User: Here are the target, a DUF1795 domain-containing protein from Sphingosinithalassobacter, and a 75-residue minibinder.

Target: MRGVATLAACAALALGGAAHATQDAWLPATAADGAFTVDTPCSSEEIAQFSQFPDLTPGFRLVPESRVVCKKGGFLMVAGIFAPEGYPEDGPALFDLFEDMLQKVPGATTIRSLVVDGRRTIVNREERDGSVAQTQVIEFGHSRAIMIIGGYGEDDGLAVADQHALVDRFFGSVRVHEQ

Starting binder: MKDLEKLMTKDQKKMLKDIAKEAKKASFFEMMKLKLKLFALVLKVFIEYFKKGDKKKMKEVIKSGKKAWNELFGR

How does the binder sit?

Expert: Mainly along its third helix. Binder Phe28 and Met32 lie on target strands around Ala133, Leu36, Phe39 and Leu43 cover a hydrophobic patch including Phe82, Phe98 and Met147, and Phe50 reaches the loop around Pro88. The fourth helix adds Trp69 against target Met101. Every structure here, and every gain, loss or tie, is computed rather than measured.

User: Each variant builds on the best design so far, the incumbent. With phenylalanine 28 to proline and methionine 32 to glutamine, is predicted binding stronger or weaker?

Expert: Much stronger in the model, so this becomes the incumbent. Pro28 keeps most of the ring's contacts, while Gln32 adds a hydrogen bond to target Asn124, which methionine's side chain is poorly suited to make. The backbone of binder Ala26 also bonds to target Arg128. Neither mutation can take sole credit.

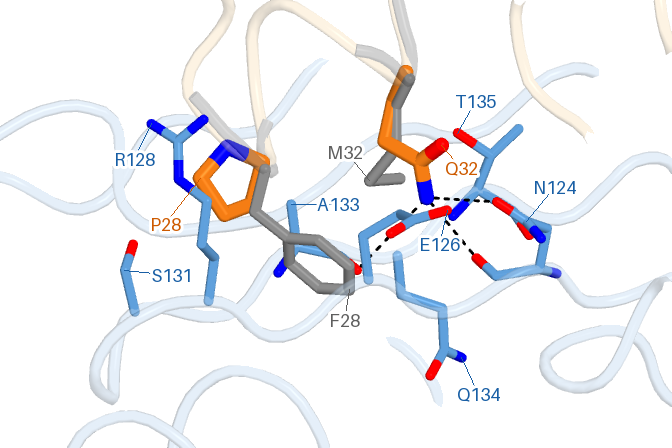
Phenylalanine 28 to proline and methionine 32 to glutamine near target Asn124, Arg128 and Ala133, with the old binder laid onto the new pose, old side chains gray, new ones orange and target residues blue. Dashes in these pictures mark polar contacts in a single prediction; the description keeps to bonds found in a majority of the models.

User: How do leucine 43 to alanine and isoleucine 62 to phenylalanine change binding?

Expert: They are predicted to erode it badly. Leu43 nestles among target Phe82, Pro84, Tyr87 and Leu94, whereas alanine only grazes Phe82. Position 62 trades target Leu97 for Asp100, a poor partner for a nonpolar ring. Either could hurt.

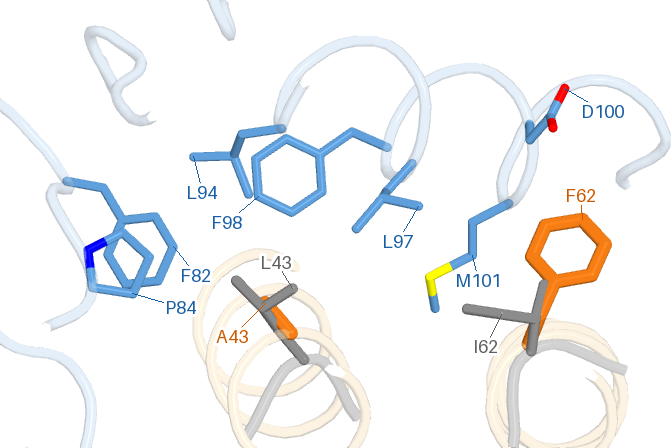
Leucine 43 to alanine and isoleucine 62 to phenylalanine, with target Phe82, Leu94, Leu97 and Asp100.

User: After lysine 25 to leucine and arginine 75 to asparagine, does the binder attach better?

Expert: No, about as before by prediction, so the incumbent stays. Position 25 has no lasting contact either way. Arg75 gives up its salt bridge to target Glu126, which seems dispensable.

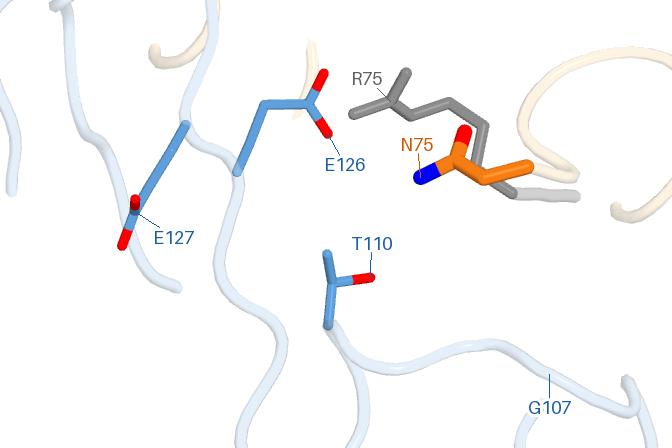
Arginine 75 to asparagine, with target Gly107 and Glu126.

User: Imagine only asparagine 70 to serine. How does affinity compare?

Expert: Predicted affinity is comparable. Asn70 rests on target Val105, and the shorter serine just brushes Val105 and Pro106, so this contact probably contributes little.

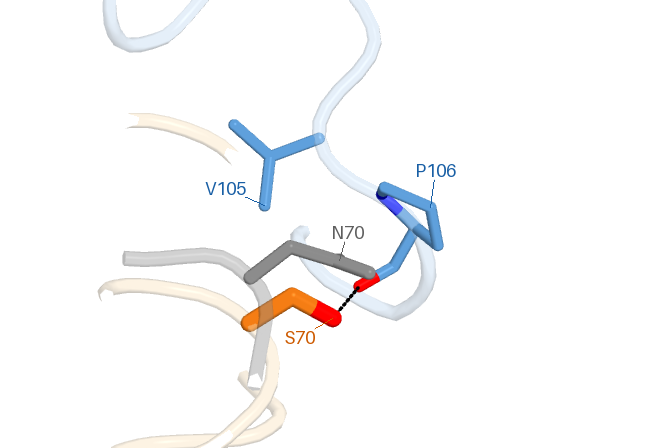
Asparagine 70 to serine, with target Val105 and Pro106.

User: Is the variant with phenylalanine 50 to glutamine and arginine 75 to phenylalanine stronger or weaker?

Expert: Neither, it is modelled on par. Gln50 still touches target Pro88 and swaps the ring's other packing for a hydrogen bond to Asp90, plausibly an even trade. Phe75 loses the Glu126 salt bridge and hardly meets the target.

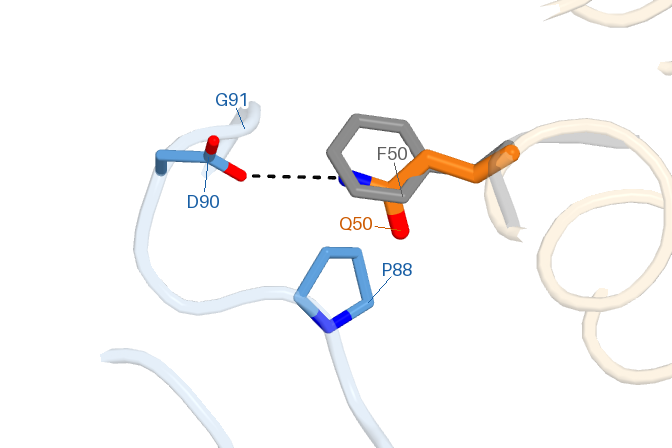
Phenylalanine 50 to glutamine, with target Pro88, Asp90 and Gly91.

User: What does lysine 51 to arginine do?

Expert: It sharply erodes predicted binding. Lys51 skims target Gly86, but the binder shifts, and Arg51 lands far away, pairing with Glu126 beside the like-charged Arg128. Binder Gln32 loses its bond to Asn124. The new salt bridge apparently cannot replace the original fit.

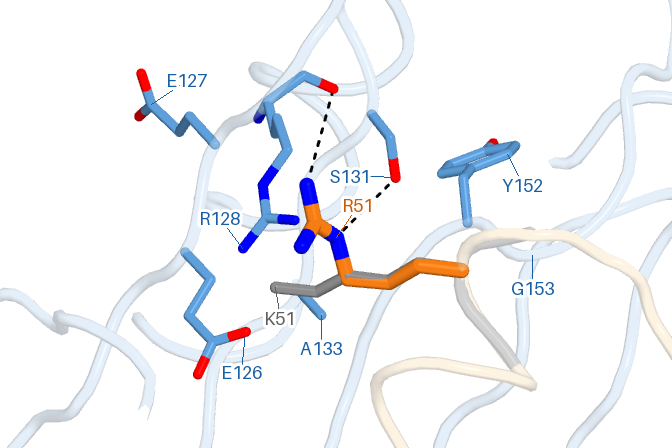
Lysine 51 to arginine near target Glu126, Arg128 and Ser131, with the old binder laid onto the new pose.

User: Does it attach better with proline 28 to tyrosine and glutamine 32 to aspartate?

Expert: No, it is predicted to attach far less well. The model cannot place the binder reliably, so new contacts offer no explanation. Aspartate is shorter than glutamine, charged, and unable to donate a side-chain hydrogen bond, which might spoil the pairing with target Asn124, but tyrosine may share the blame.

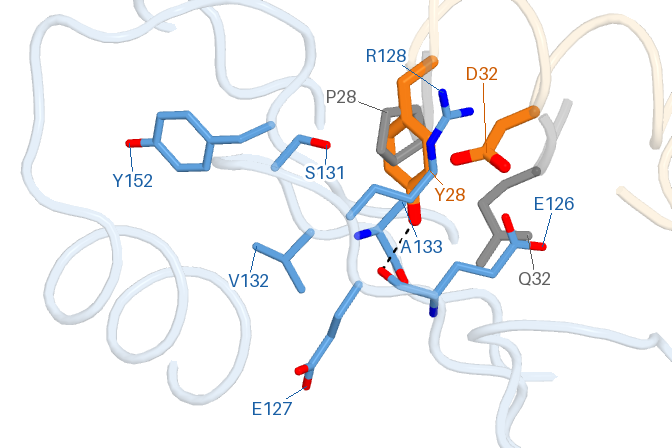
Proline 28 to tyrosine and glutamine 32 to aspartate, with target Glu126, Arg128 and Ala133.

User: Suppose the only difference is lysine 37 to leucine. What of affinity?

Expert: Lower than the incumbent's, as computed. The contact moves from target Leu56 to Gly59, and binder Met15 and Phe39 lose touch with Pro58 and Met147. Lysine's long, flexible chain may suit this loop better than a branched one.

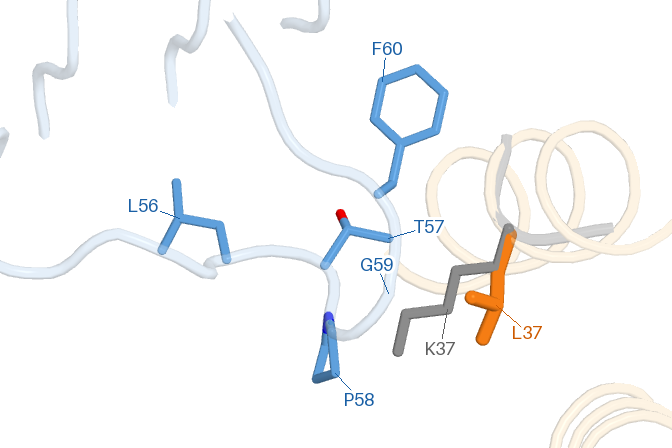
Lysine 37 to leucine, with target Leu56, Pro58 and Gly59.

User: Is serine 27 to asparagine stronger or weaker?

Expert: Stronger by prediction, making it the new incumbent. Ser27, in the loop before the third helix, only grazes target Arg128. Asparagine's longer amide hydrogen-bonds to the backbone of Gly153, probably steadying this end, and binder Gln32 gains contact with Ile149.

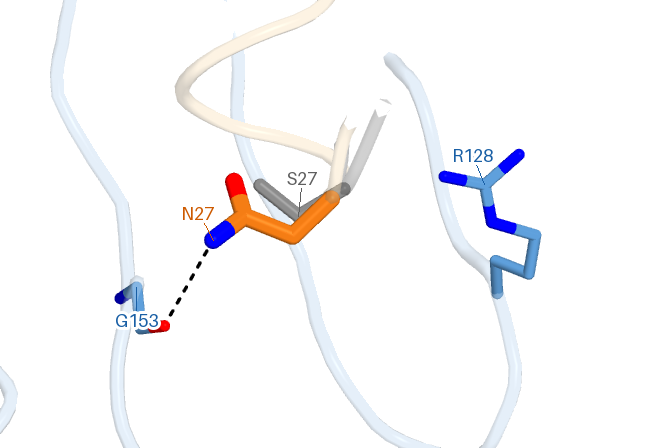
Serine 27 to asparagine, with target Arg128 and Gly153.

User: How does phenylalanine 50 to lysine change binding?

Expert: It leaves predicted binding about level, and phenylalanine stays. Lysine keeps the contact with target Pro88 and forms a salt bridge with Asp90. As with glutamine, a polar interaction seems to offset lost ring packing.

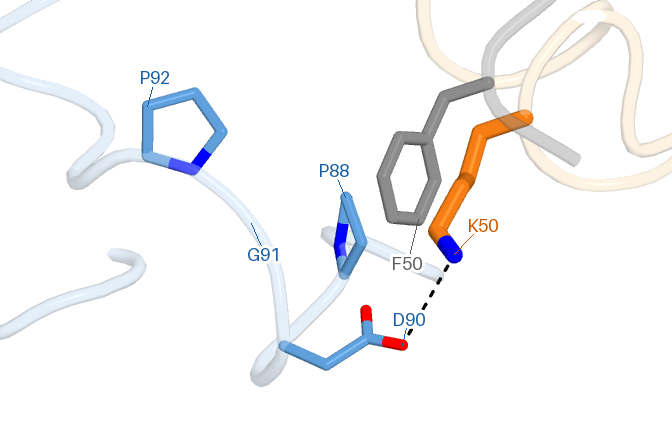
Phenylalanine 50 to lysine, with target Pro88 and Asp90.

User: After proline 28 to alanine and asparagine 70 to lysine, does it attach better?

Expert: Yes, it is predicted to attach better, and both mutations carry forward. Ala28 touches only target Ser131 and Val132, and Lys70 leaves Val105 to skim Pro106. However, binder Phe29 gains a backbone-to-backbone hydrogen bond with target Tyr152, and Met31 meets Arg128. Removing proline may let the helix start settle, though the two effects cannot be separated.

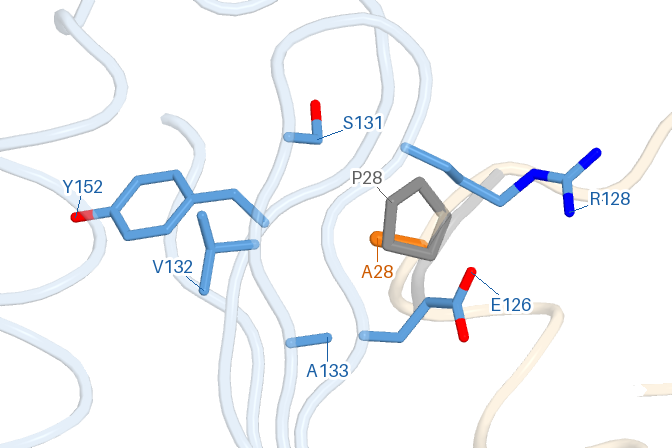
Proline 28 to alanine, with target Ser131, Val132 and Tyr152.

User: Picture lysine 37 to alanine with phenylalanine 50 to tryptophan. How does affinity compare?

Expert: Expected affinity is lower. Trp50 retains the ring's contacts and adds a hydrogen bond to target Asp90, but Ala37 largely lets go of Pro58 and Gly59, and the Tyr152 backbone bond disappears. The leucine result makes position 37 the likelier culprit, without proving it.

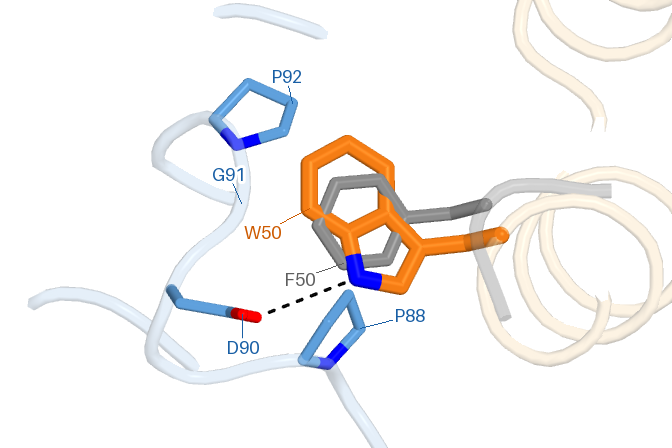
Phenylalanine 50 to tryptophan, with target Pro88, Asp90 and Pro92.

User: Is glutamine 32 to methionine stronger or weaker?

Expert: Weaker in the model. Methionine covers much the same strand surface but loses glutamine's hydrogen bonds to target Thr135 and to both the side chain and backbone of Asn124. As a lone mutation, it suggests that this site rewards polar pairing beyond simple filling.

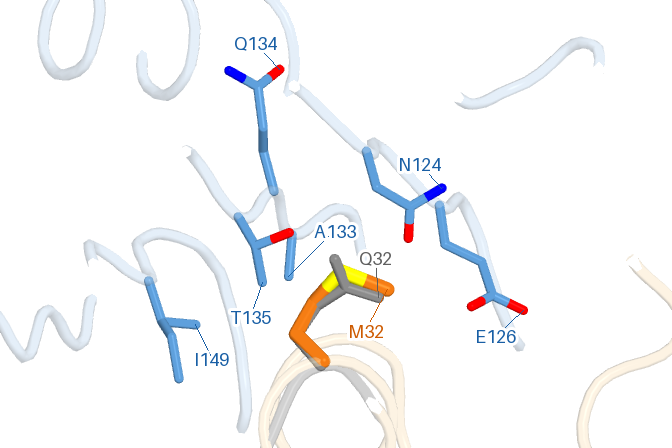
Glutamine 32 to methionine, with target Asn124, Thr135 and Ile149.

User: What do alanine 23 to aspartate and alanine 28 to leucine do?

Expert: Predicted binding hardly changes, so the incumbent holds. Asp23 makes no lasting contact. Leu28 extends onto target Glu126, Glu127 and Arg128, while the binder's backbone bonds to Arg128 and Tyr152 vanish. The gains and losses may cancel.

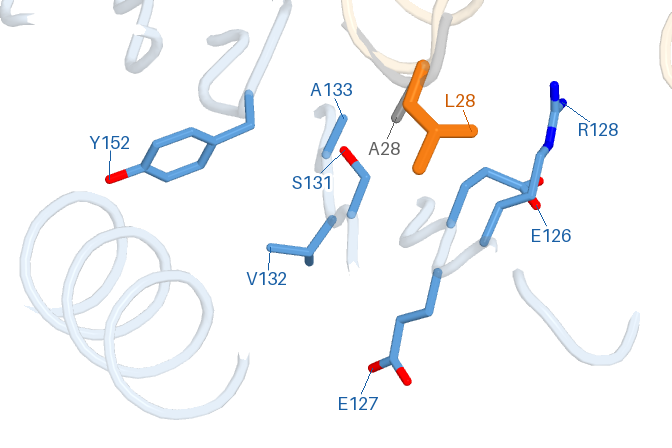
Alanine 28 to leucine, with target Glu126, Arg128 and Tyr152.

User: Does it attach better with lysine 24 to arginine and lysine 51 to arginine?

Expert: No, far less well by prediction. The lysines skim target Arg128 and Gly86, neither arginine finds a stable partner, and the binder shifts, losing the Tyr152 bond. Arg51 is suspect given its earlier result, though the contacts do not explain why it would move the binder.

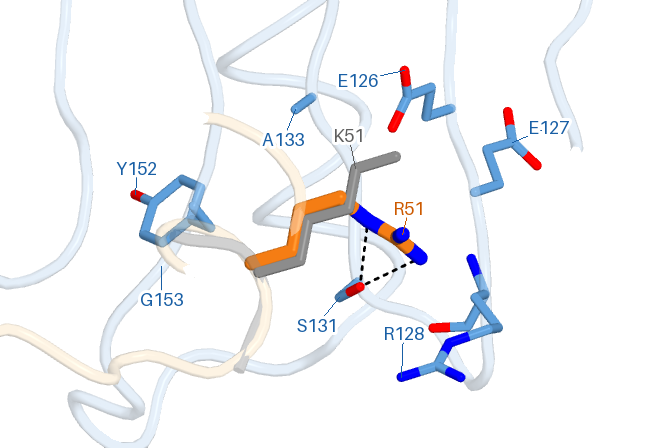
Lysine 51 to arginine, with target Glu126, Arg128 and Tyr152 and the old binder laid onto the new pose.

User: And affinity with only phenylalanine 39 to serine?

Expert: Much lower, as computed. Phe39 fills the space among target Leu94, Phe98 and Met147, while serine reaches only Phe98. A small polar group probably leaves this hydrophobic patch poorly covered.

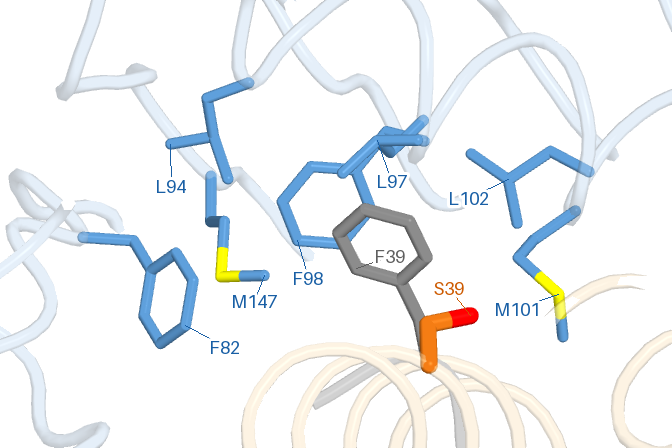
Phenylalanine 39 to serine, with target Leu94, Phe98 and Met147.

User: Which design comes out best?

Expert: The one carrying serine 27 to asparagine, phenylalanine 28 to alanine, methionine 32 to glutamine and asparagine 70 to lysine. It is predicted to bind far better than the start, with a confidently modelled interface.

Final binder: MKDLEKLMTKDQKKMLKDIAKEAKKANAFEMQKLKLKLFALVLKVFIEYFKKGDKKKMKEVIKSGKKAWKELFGR

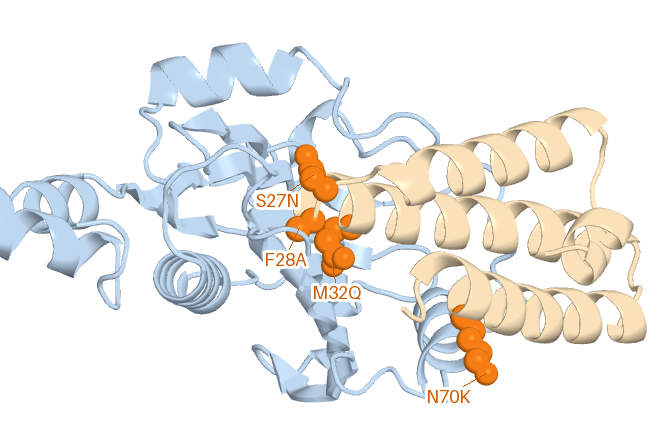
The whole final complex, with the target pale blue, the binder pale orange and side chains that differ from the start as orange spheres.

User: What does this target want from a binder?

Expert: The predictions favor a hydrophobic helix face with hydrogen bonds at one end. Binder Phe39, and probably Leu43, should stay large and nonpolar against the patch around target Phe82, Leu94 and Phe98. Phe29, Leu36, Phe46 and Trp69 also pack there or nearby, but are untested.

At the polar end, the predictions favor glutamine at 32 for target Asn124 and Thr135, and asparagine at 27 near Gly153. Alanine at 28 fits well, though leucine seems tolerated. Position 50 accepts phenylalanine, lysine or glutamine beside target Asp90, and 70 and 75 appear permissive. They disfavor shrinking the hydrophobic core, replacing Lys37 with a nonpolar residue, putting arginine at 51, and combining tyrosine at 28 with aspartate at 32.